# Reshaping a nanobody against TusB

The target is the sulfurtransferase complex subunit TusB from Gammaproteobacteria: MSTLHIINQSPFGSTSLEQCLSVCLDGDSILFTQDGVLVLQNQAALAALKVDYYVLTEDAQARGLEQALSKSEAKAAGYDDFVMLVCSHKNSVTWS

The starting nanobody, numbered sequentially along its chain, is: QVQLQESGGGLVQPGGSLRLSCAASGDGFEKFVVGWYRQAPGHQRELVAVKFLSGSTKYTESVKGRFTISRDNARKMVYLQMNSLKPEDTAVYYCNALNIYYGGRYVEITHYWGQGTQVTVSS

Modelled complex:
Amino acid sequence: MSTLHIINQSPFGSTSLEQCLSVCLDGDSILFTQDGVLVLQNQAALAALKVDYYVLTEDAQARGLEQALSKSEAKAAGYDDFVMLVCSHKNSVTWS
Amino acid sequence: QVQLQESGGGLVQPGGSLRLSCAASGDGFEKFVVGWYRQAPGHQRELVAVKFLSGSTKYTESVKGRFTISRDNARKMVYLQMNSLKPEDTAVYYCNALNIYYGGRYVEITHYWGQGTQVTVSS
């Protein structure tokens, strides 16, 4: 019954991550994509994450966040990793 | 927008082989990631094999070296060749097509499923 939660909005301009965390269950994962990768610049948000979380590498690179990603606890995910996350979870939900 | 129909399941002895087929209809098949899942009685559905758009493949550990996923975009077909079958491979097998739309500020994920085909490996 695992869900992959996809956050594509910045934590600085959206409550999507807060809404997501209110319903996360054991075995769920979070994937940050597009502007969602800006979570790497919000230590309070990162500290609140109690599930496995991933950052799409291409989106972090496009925003100059390669070093922030490498210093974080986040798992880096390329496009094939994104596909595998979708395939390995029962459901996927995009928080836009 | 894509419909999937599996065929090729059946009863087979341990050590035997089967080839599953999945016919796709509708538009955009070549842009979808394709895969096979299976569900045994009393278990959750699990990924068996996936073929990425790049052409790379990945398999669950228990089937590596025995199963091969392939696709034919011209005929809109997905295949699973299953060799050296074991009783633990007994399950309903599902074809899956996955569309990940990555446009603008939007990410949308859609699975398309077949109805399933039963594979039974027994003496």

All structures and binding effects here are predictions, not measurements.

## 1. Phe52Trp/Gly104Gln/Val107Ser

These swaps are predicted to hurt binding badly. In CDR2, Trp52 keeps phenylalanine's contacts with the target's Asp80, Val83 and Met84, reaches Tyr79 and hydrogen-bonds to Asp80. In CDR3, Gln104 keeps a backbone bond to target Gln34, but Ser107 gives up valine's packing on target Ile6 and its backbone bond to Thr94. The binder's Tyr102 also leaves target Thr33, Gln34 and Phe82, so the CDR3 losses probably outweigh the gains.

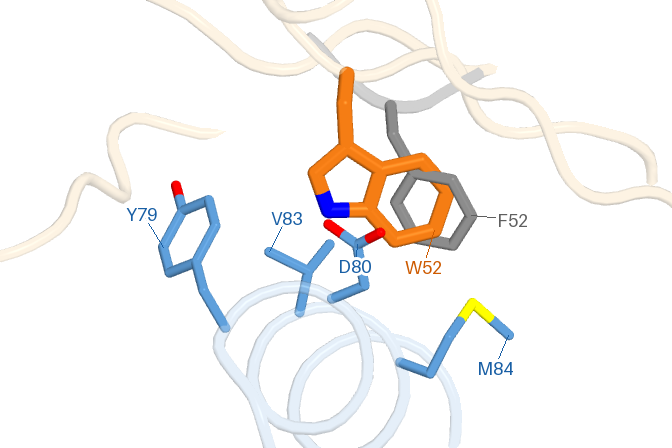
Phe52Trp beside target Tyr79, Asp80, Val83 and Met84, with the old side chain gray, the new one orange and target residues blue. In every panel, a dashed line is a polar contact in that particular model; only those that persist from model to model count as bonds in the text.

## 2. Arg105Lys/Tyr106Pro/His111Asp

This mutant is a predicted setback. Lys105 lacks arginine's backbone hydrogen bond to target Asn8, and Asp111 loses histidine's faint touch on target Val86. Pro106 gains packing on target Thr94, while the binder's Tyr102 stops packing on Thr33 and Gln34, though its backbone now bonds to the latter. Proline's rigidity may reshape the loop, but no swap is isolated.

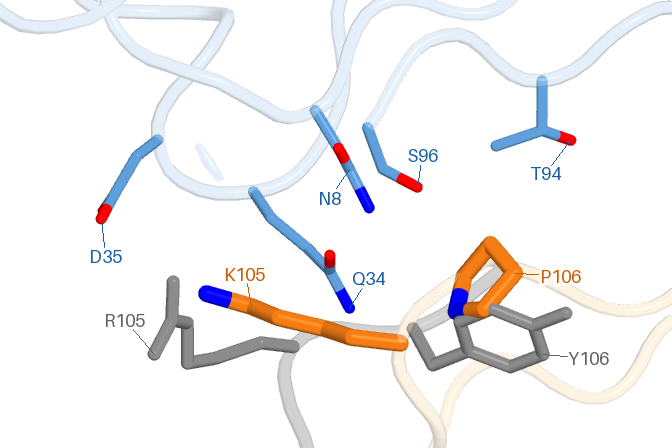
Arg105Lys and Tyr106Pro near target Asn8, Gln34, Asp35, Thr94 and Ser96.

## 3. Arg105Gly

The computed verdict is a gain, making this the best design so far. Arginine bonded to target Asn8 through its backbone, and glycine does the same. Neighbouring Gly104 actually loses its bond to target Gln34, so the contacts don't explain the gain. Perhaps the loop benefits from backbone angles that glycine reaches most easily.

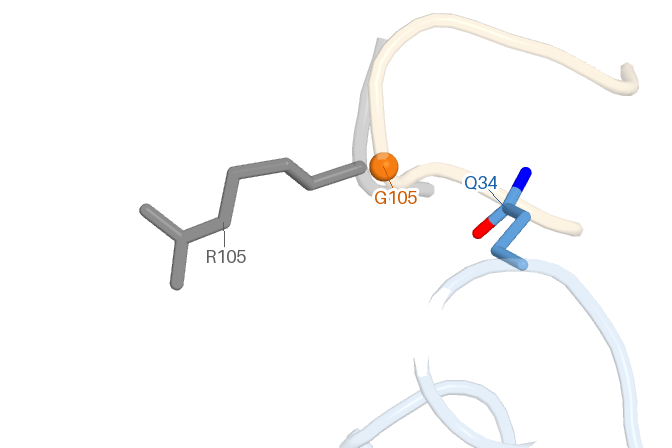
Arg105Gly near target Gln34.

## 4. Gly104Met

The binding outlook is likely neutral, and the swap is not kept. Neither glycine nor methionine holds a steady target contact here, so the added hydrophobic surface apparently has nothing to bury against. The binder's Gly103 gains a backbone bond to target Gln34, to no evident benefit.

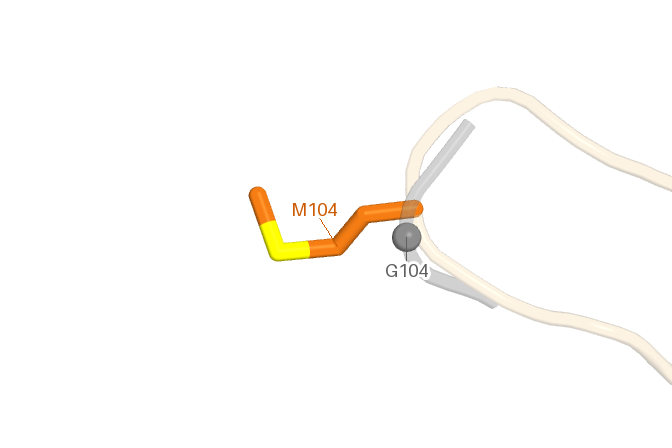
Gly104Met, with no target residue close enough to draw.

## 5. Val33Leu/Phe52Lys/Leu98Trp

Predicted binding is greatly diminished, and the nanobody cannot be placed reliably. The original residues all lay against one target helix: Val33 of CDR1 on Val83, Phe52 on Asp80, Val83 and Met84, and Leu98 of CDR3 on Val86. Adding both charge and bulk plausibly spoils this largely hydrophobic fit.

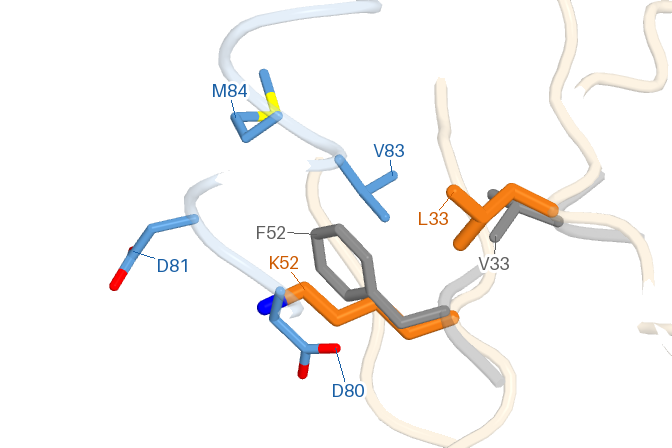
Phe52Lys and Val33Leu laid onto the earlier pose, beside target Asp80, Asp81, Val83 and Met84.

## 6. Ile109Met

This CDR3 swap hurts predicted binding. Methionine keeps isoleucine's packing on target Ile6 and Val86 and extends to Phe82 and Ser92. Despite further gains elsewhere, the binder's Val107 comes off target Ile6, and Tyr106 loses a backbone bond to target Gln34. The longer, more flexible side chain may win its contacts at its neighbours' expense.

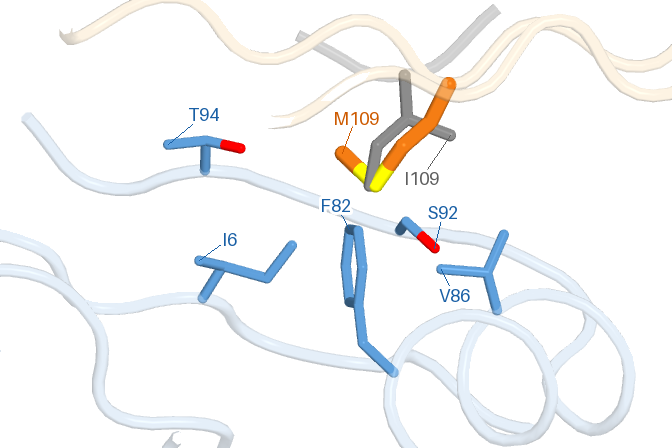
Ile109Met among target Ile6, Phe82, Val86, Ser92 and Thr94.

## 7. Phe52Glu/Leu98Arg/Tyr106Arg

The prediction is a severe setback, with no trustworthy docked arrangement. Glu52 would put a carboxylate beside the target's Asp80, and Arg98 a charge where leucine covered target Val86. Either could be costly, and the effect of replacing Tyr106, whose backbone bonded to target Gln34, cannot be separated from theirs.

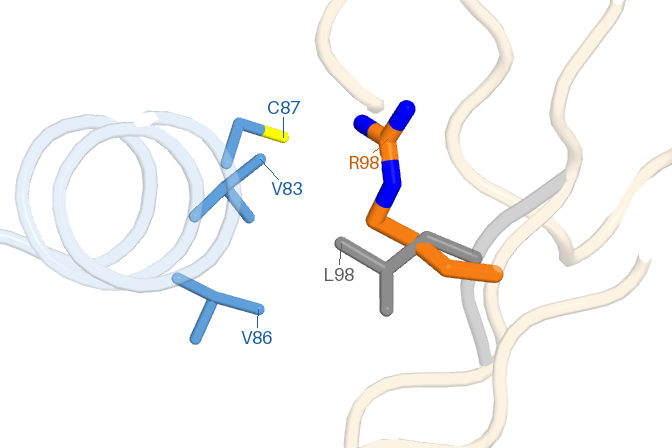
Leu98Arg laid onto the earlier pose, beside target Val83, Val86 and Cys87.

## 8. Tyr106Asp/Val107Ile/Ile109Ala

The modelled verdict is a heavy loss. Asp106 drops the backbone bond to target Gln34. Ile107 spreads from target Ile6 onto Thr33 and Phe82 but loses its backbone bond to Thr94, while Ala109 retains only target Val86. Extra packing at 107 seems a poor exchange for the loop's backbone anchors and a full-sized side chain at 109.

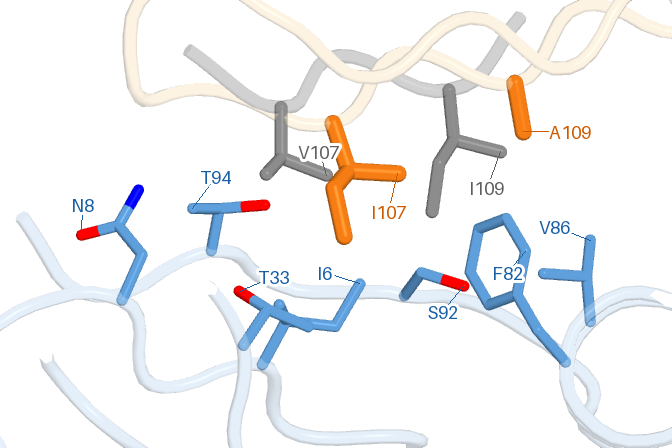
Val107Ile and Ile109Ala with target Ile6, Asn8, Thr33, Phe82, Val86, Ser92 and Thr94.

## 9. Phe52Leu/Tyr102Arg/Gly104Gln

Binding looks likely to stay about the same, and these swaps are not kept. Tyr102 packed on target Thr33, Gln34, Leu56, Tyr79 and Phe82 and hydrogen-bonded to Asp59; arginine trades all that for a salt bridge with Asp59. Leu52 holds target Asp80 and Val83, leaving Met84 to the binder's Val50, and Gln104 makes no lasting contact. The charge pair may offset the lost packing.

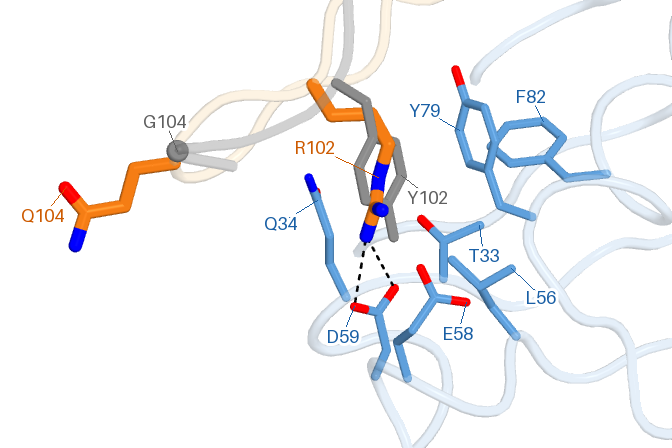
Tyr102Arg and Gly104Gln with target Thr33, Gln34, Leu56, Glu58, Asp59, Tyr79 and Phe82.

## 10. Gly104Asn/Gly105Leu/Ile109Trp

Computed binding is sharply diminished, and no convincing complex forms. Tryptophan may be too large for isoleucine's place on target Ile6 and Val86, and Leu105 removes the glycine whose backbone bonded to target Asn8. Position 104 had no steady contact, making it the weaker suspect.

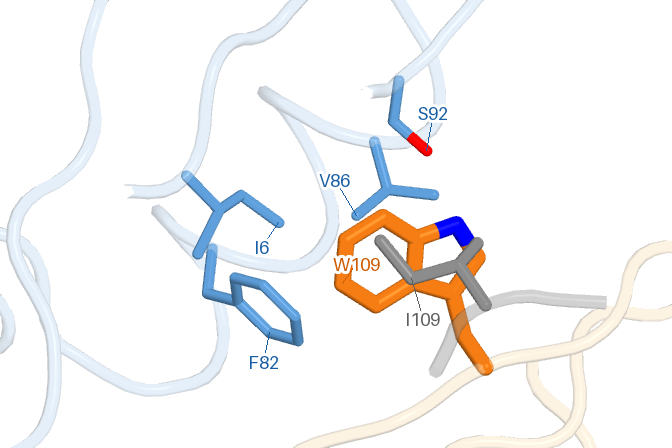
Ile109Trp against target Ile6, Phe82, Val86 and Ser92.

## 11. Gly103Asp/Gly104Pro/Val107Ile

Together these swaps help predicted binding and give the best design so far. Asp103 turns a glancing contact with target Gln34 into a backbone hydrogen bond, while Pro104 only brushes that residue. Ile107 shifts from target Ile6 to Gln34 and, unlike in mutant 8, keeps the backbone bond to Thr94.

The binder's Gly105 now bonds to target Gln34 as Tyr106 lets go, and Ile109 reaches target Phe82 and Ser92. Replacing two glycines may steady the turn, though the credit belongs to the set.

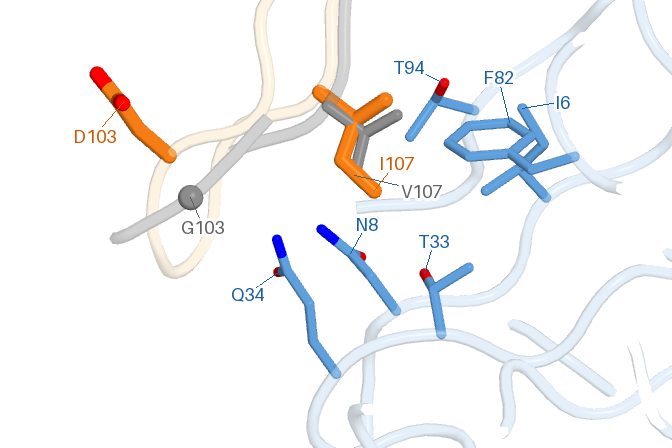
Val107Ile and Gly103Asp with target Ile6, Asn8, Thr33, Gln34, Phe82 and Thr94.

## 12. Val33Leu/Ile100Leu/Tyr106Phe

This combination is a modelled setback. Leu33 still packs on target Val83, Leu100 still covers target Phe82 and Val83, and Phe106, like tyrosine, only grazes the surface. The contacts offer little explanation, although β-branched side chains at 33 and 100 may simply fit better.

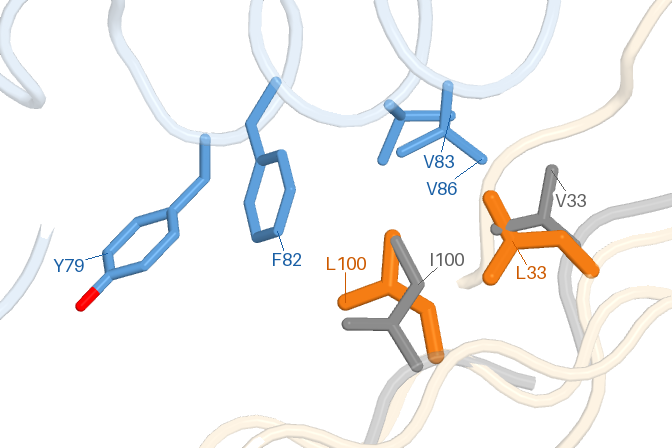
Ile100Leu and Val33Leu beside target Tyr79, Phe82, Val83 and Val86.

## 13. Ser54Tyr/Leu98Ile/Tyr102Asn

The predicted verdict is a large loss, with the binding position left uncertain. Asn102 offers neither tyrosine's ring for target Thr33, Gln34 and Phe82 nor arginine's charge for Asp59. Ile98 also changes the shape presented to target Val86, and Tyr54 adds bulk near target Asp80, so the cause remains open.

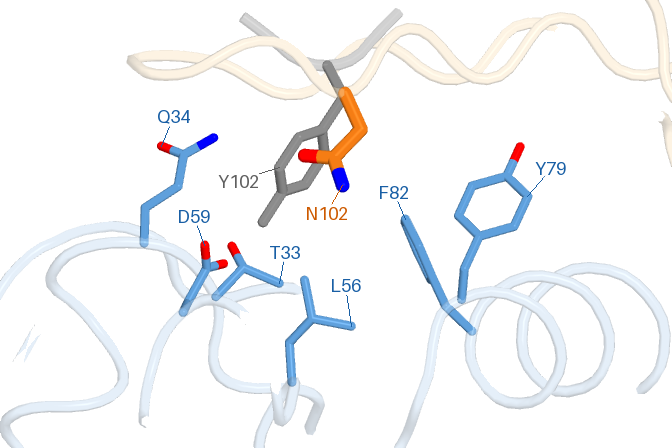
Tyr102Asn with target Thr33, Gln34, Leu56, Asp59, Tyr79 and Phe82.

## 14. Lys31Asp

The outlook for this CDR1 charge reversal is likely neutral, and it is not carried forward. Neither side chain engages the target steadily, which probably explains the indifference. The binder's Ser54 gains a hydrogen bond to target Asp80 without changing the outcome.

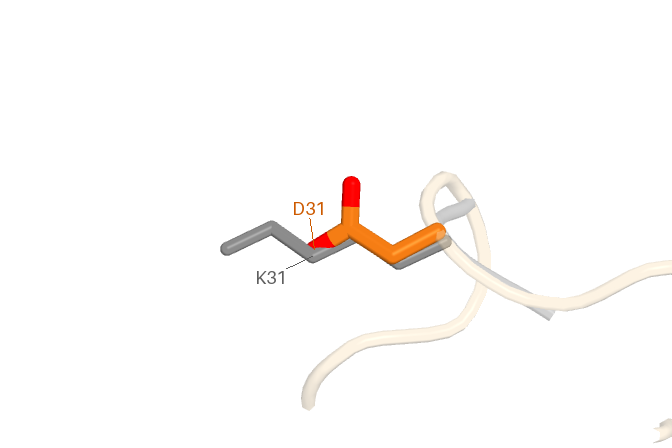
Lys31Asp, with no target residue within drawing range.

## 15. Gly105Asp

Modelled binding is diminished by this swap. Glycine's backbone bond to target Gln34 disappears, and aspartate only skims Asn8 and Gln34. The binder's Tyr102 trades target Thr33 for Leu56, and Ile109 leaves target Ser92, suggesting that the disturbance spreads along the loop.

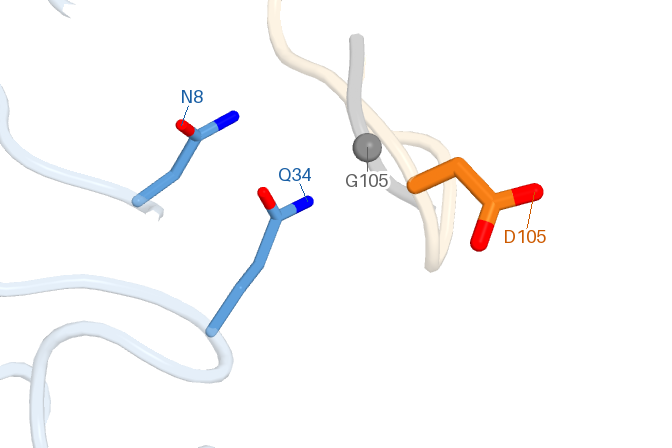
Gly105Asp near target Asn8 and Gln34.

## 16. Gly105Asn

Asparagine is also predicted to hurt binding. The same backbone bond to target Gln34 goes, and the binder's Tyr102 again slips off target Thr33. Since a neutral residue behaves like aspartate, the trouble is probably the loss of glycine's compactness and flexibility rather than charge.

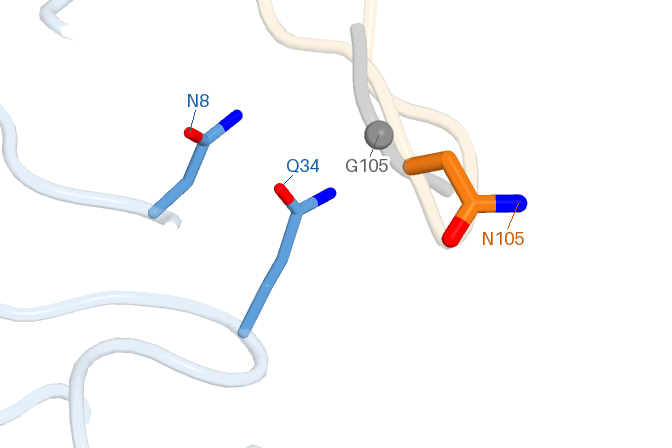
Gly105Asn near target Asn8 and Gln34.

## 17. Leu98Ala/Tyr102Arg/Gly105His

This is a major computed setback, leaving no dependable model of the complex. Arg102 was tolerated in mutant 9, albeit in a different loop sequence. Suspicion therefore falls more on Ala98, which shortens the side chain covering target Val86, and His105, which replaces the glycine bonded to target Gln34.

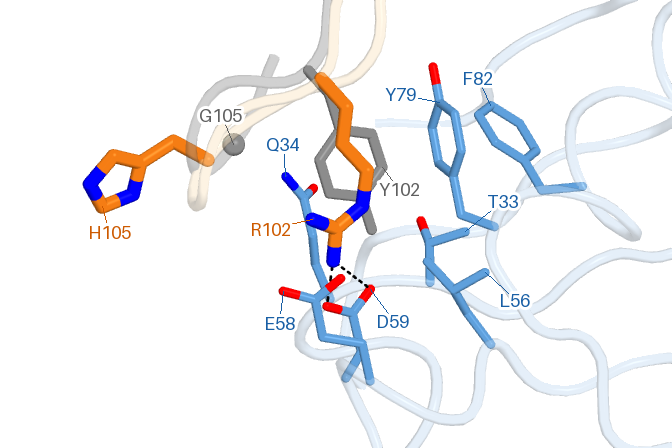
Tyr102Arg and Gly105His with target Thr33, Gln34, Leu56, Glu58, Asp59, Tyr79 and Phe82.

## 18. Ser56Gly/Asn99Leu/Tyr101Leu

The predicted verdict is a gain, and all three swaps are kept. None of these CDR2 and CDR3 positions contacts the target steadily, before or after. The binder's Ser54 bonds to target Asp80 and Tyr102 regains target Leu56, while Ile100 leaves target Val83 and Ile109 leaves Ser92. That mixed exchange explains little; the benefit may lie in how the loops are supported.

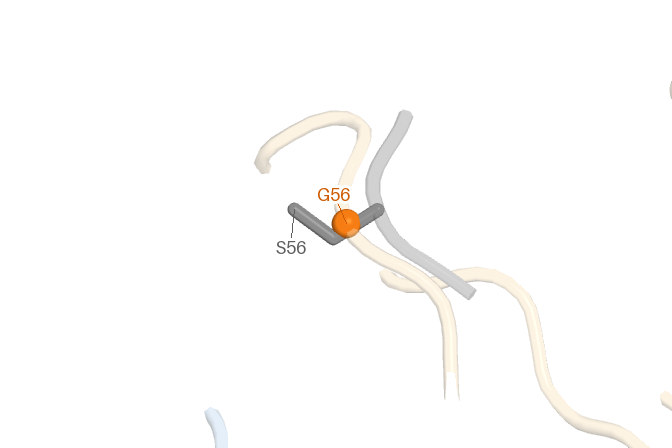
Ser56Gly, with no target residue near enough to show.

## The final design

Mutant 18 is the best overall, with a confidently modelled interface and far better predicted binding than the start. It carries Ser56Gly/Asn99Leu/Tyr101Leu/Gly103Asp/Gly104Pro/Arg105Gly/Val107Ile.

Its sequence is: QVQLQESGGGLVQPGGSLRLSCAASGDGFEKFVVGWYRQAPGHQRELVAVKFLSGGTKYTESVKGRFTISRDNARKMVYLQMNSLKPEDTAVYYCNALLILYDPGYIEITHYWGQGTQVTVSS

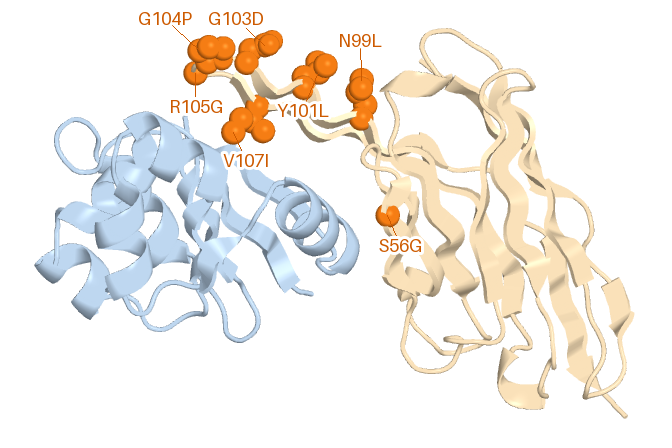
The final complex, with the target pale blue, the binder pale orange and side chains that differ from the start as orange spheres.

## What TusB wants from a binder

The predictions favor hydrophobic cover for the target helix running through Phe82, Val83, Met84, Val86 and Cys87. The binder supplies it with Val33, Phe52, Leu98, Ile100 and Ile109, helped by Leu47 and Lys58, while Ser54 hydrogen-bonds to target Asp80. Binder position 102 suits tyrosine, which combines packing with a hydrogen bond to target Asp59, although arginine can serve in some settings.

Around target Gln34, the models favor backbone hydrogen bonds from a compact CDR3 turn, here Asp103, Pro104 and Gly105, with Ile107 packing alongside. Glycine at 105 is the best-supported single choice.

The predictions argue against a side chain at binder position 105, against replacing Ile109 and, less certainly, against charge at 52. Every mutant altering Leu98 also lost its reliable placement, though always alongside other swaps. Extra contacts alone are a poor guide when they come at the cost of the loop's existing anchors.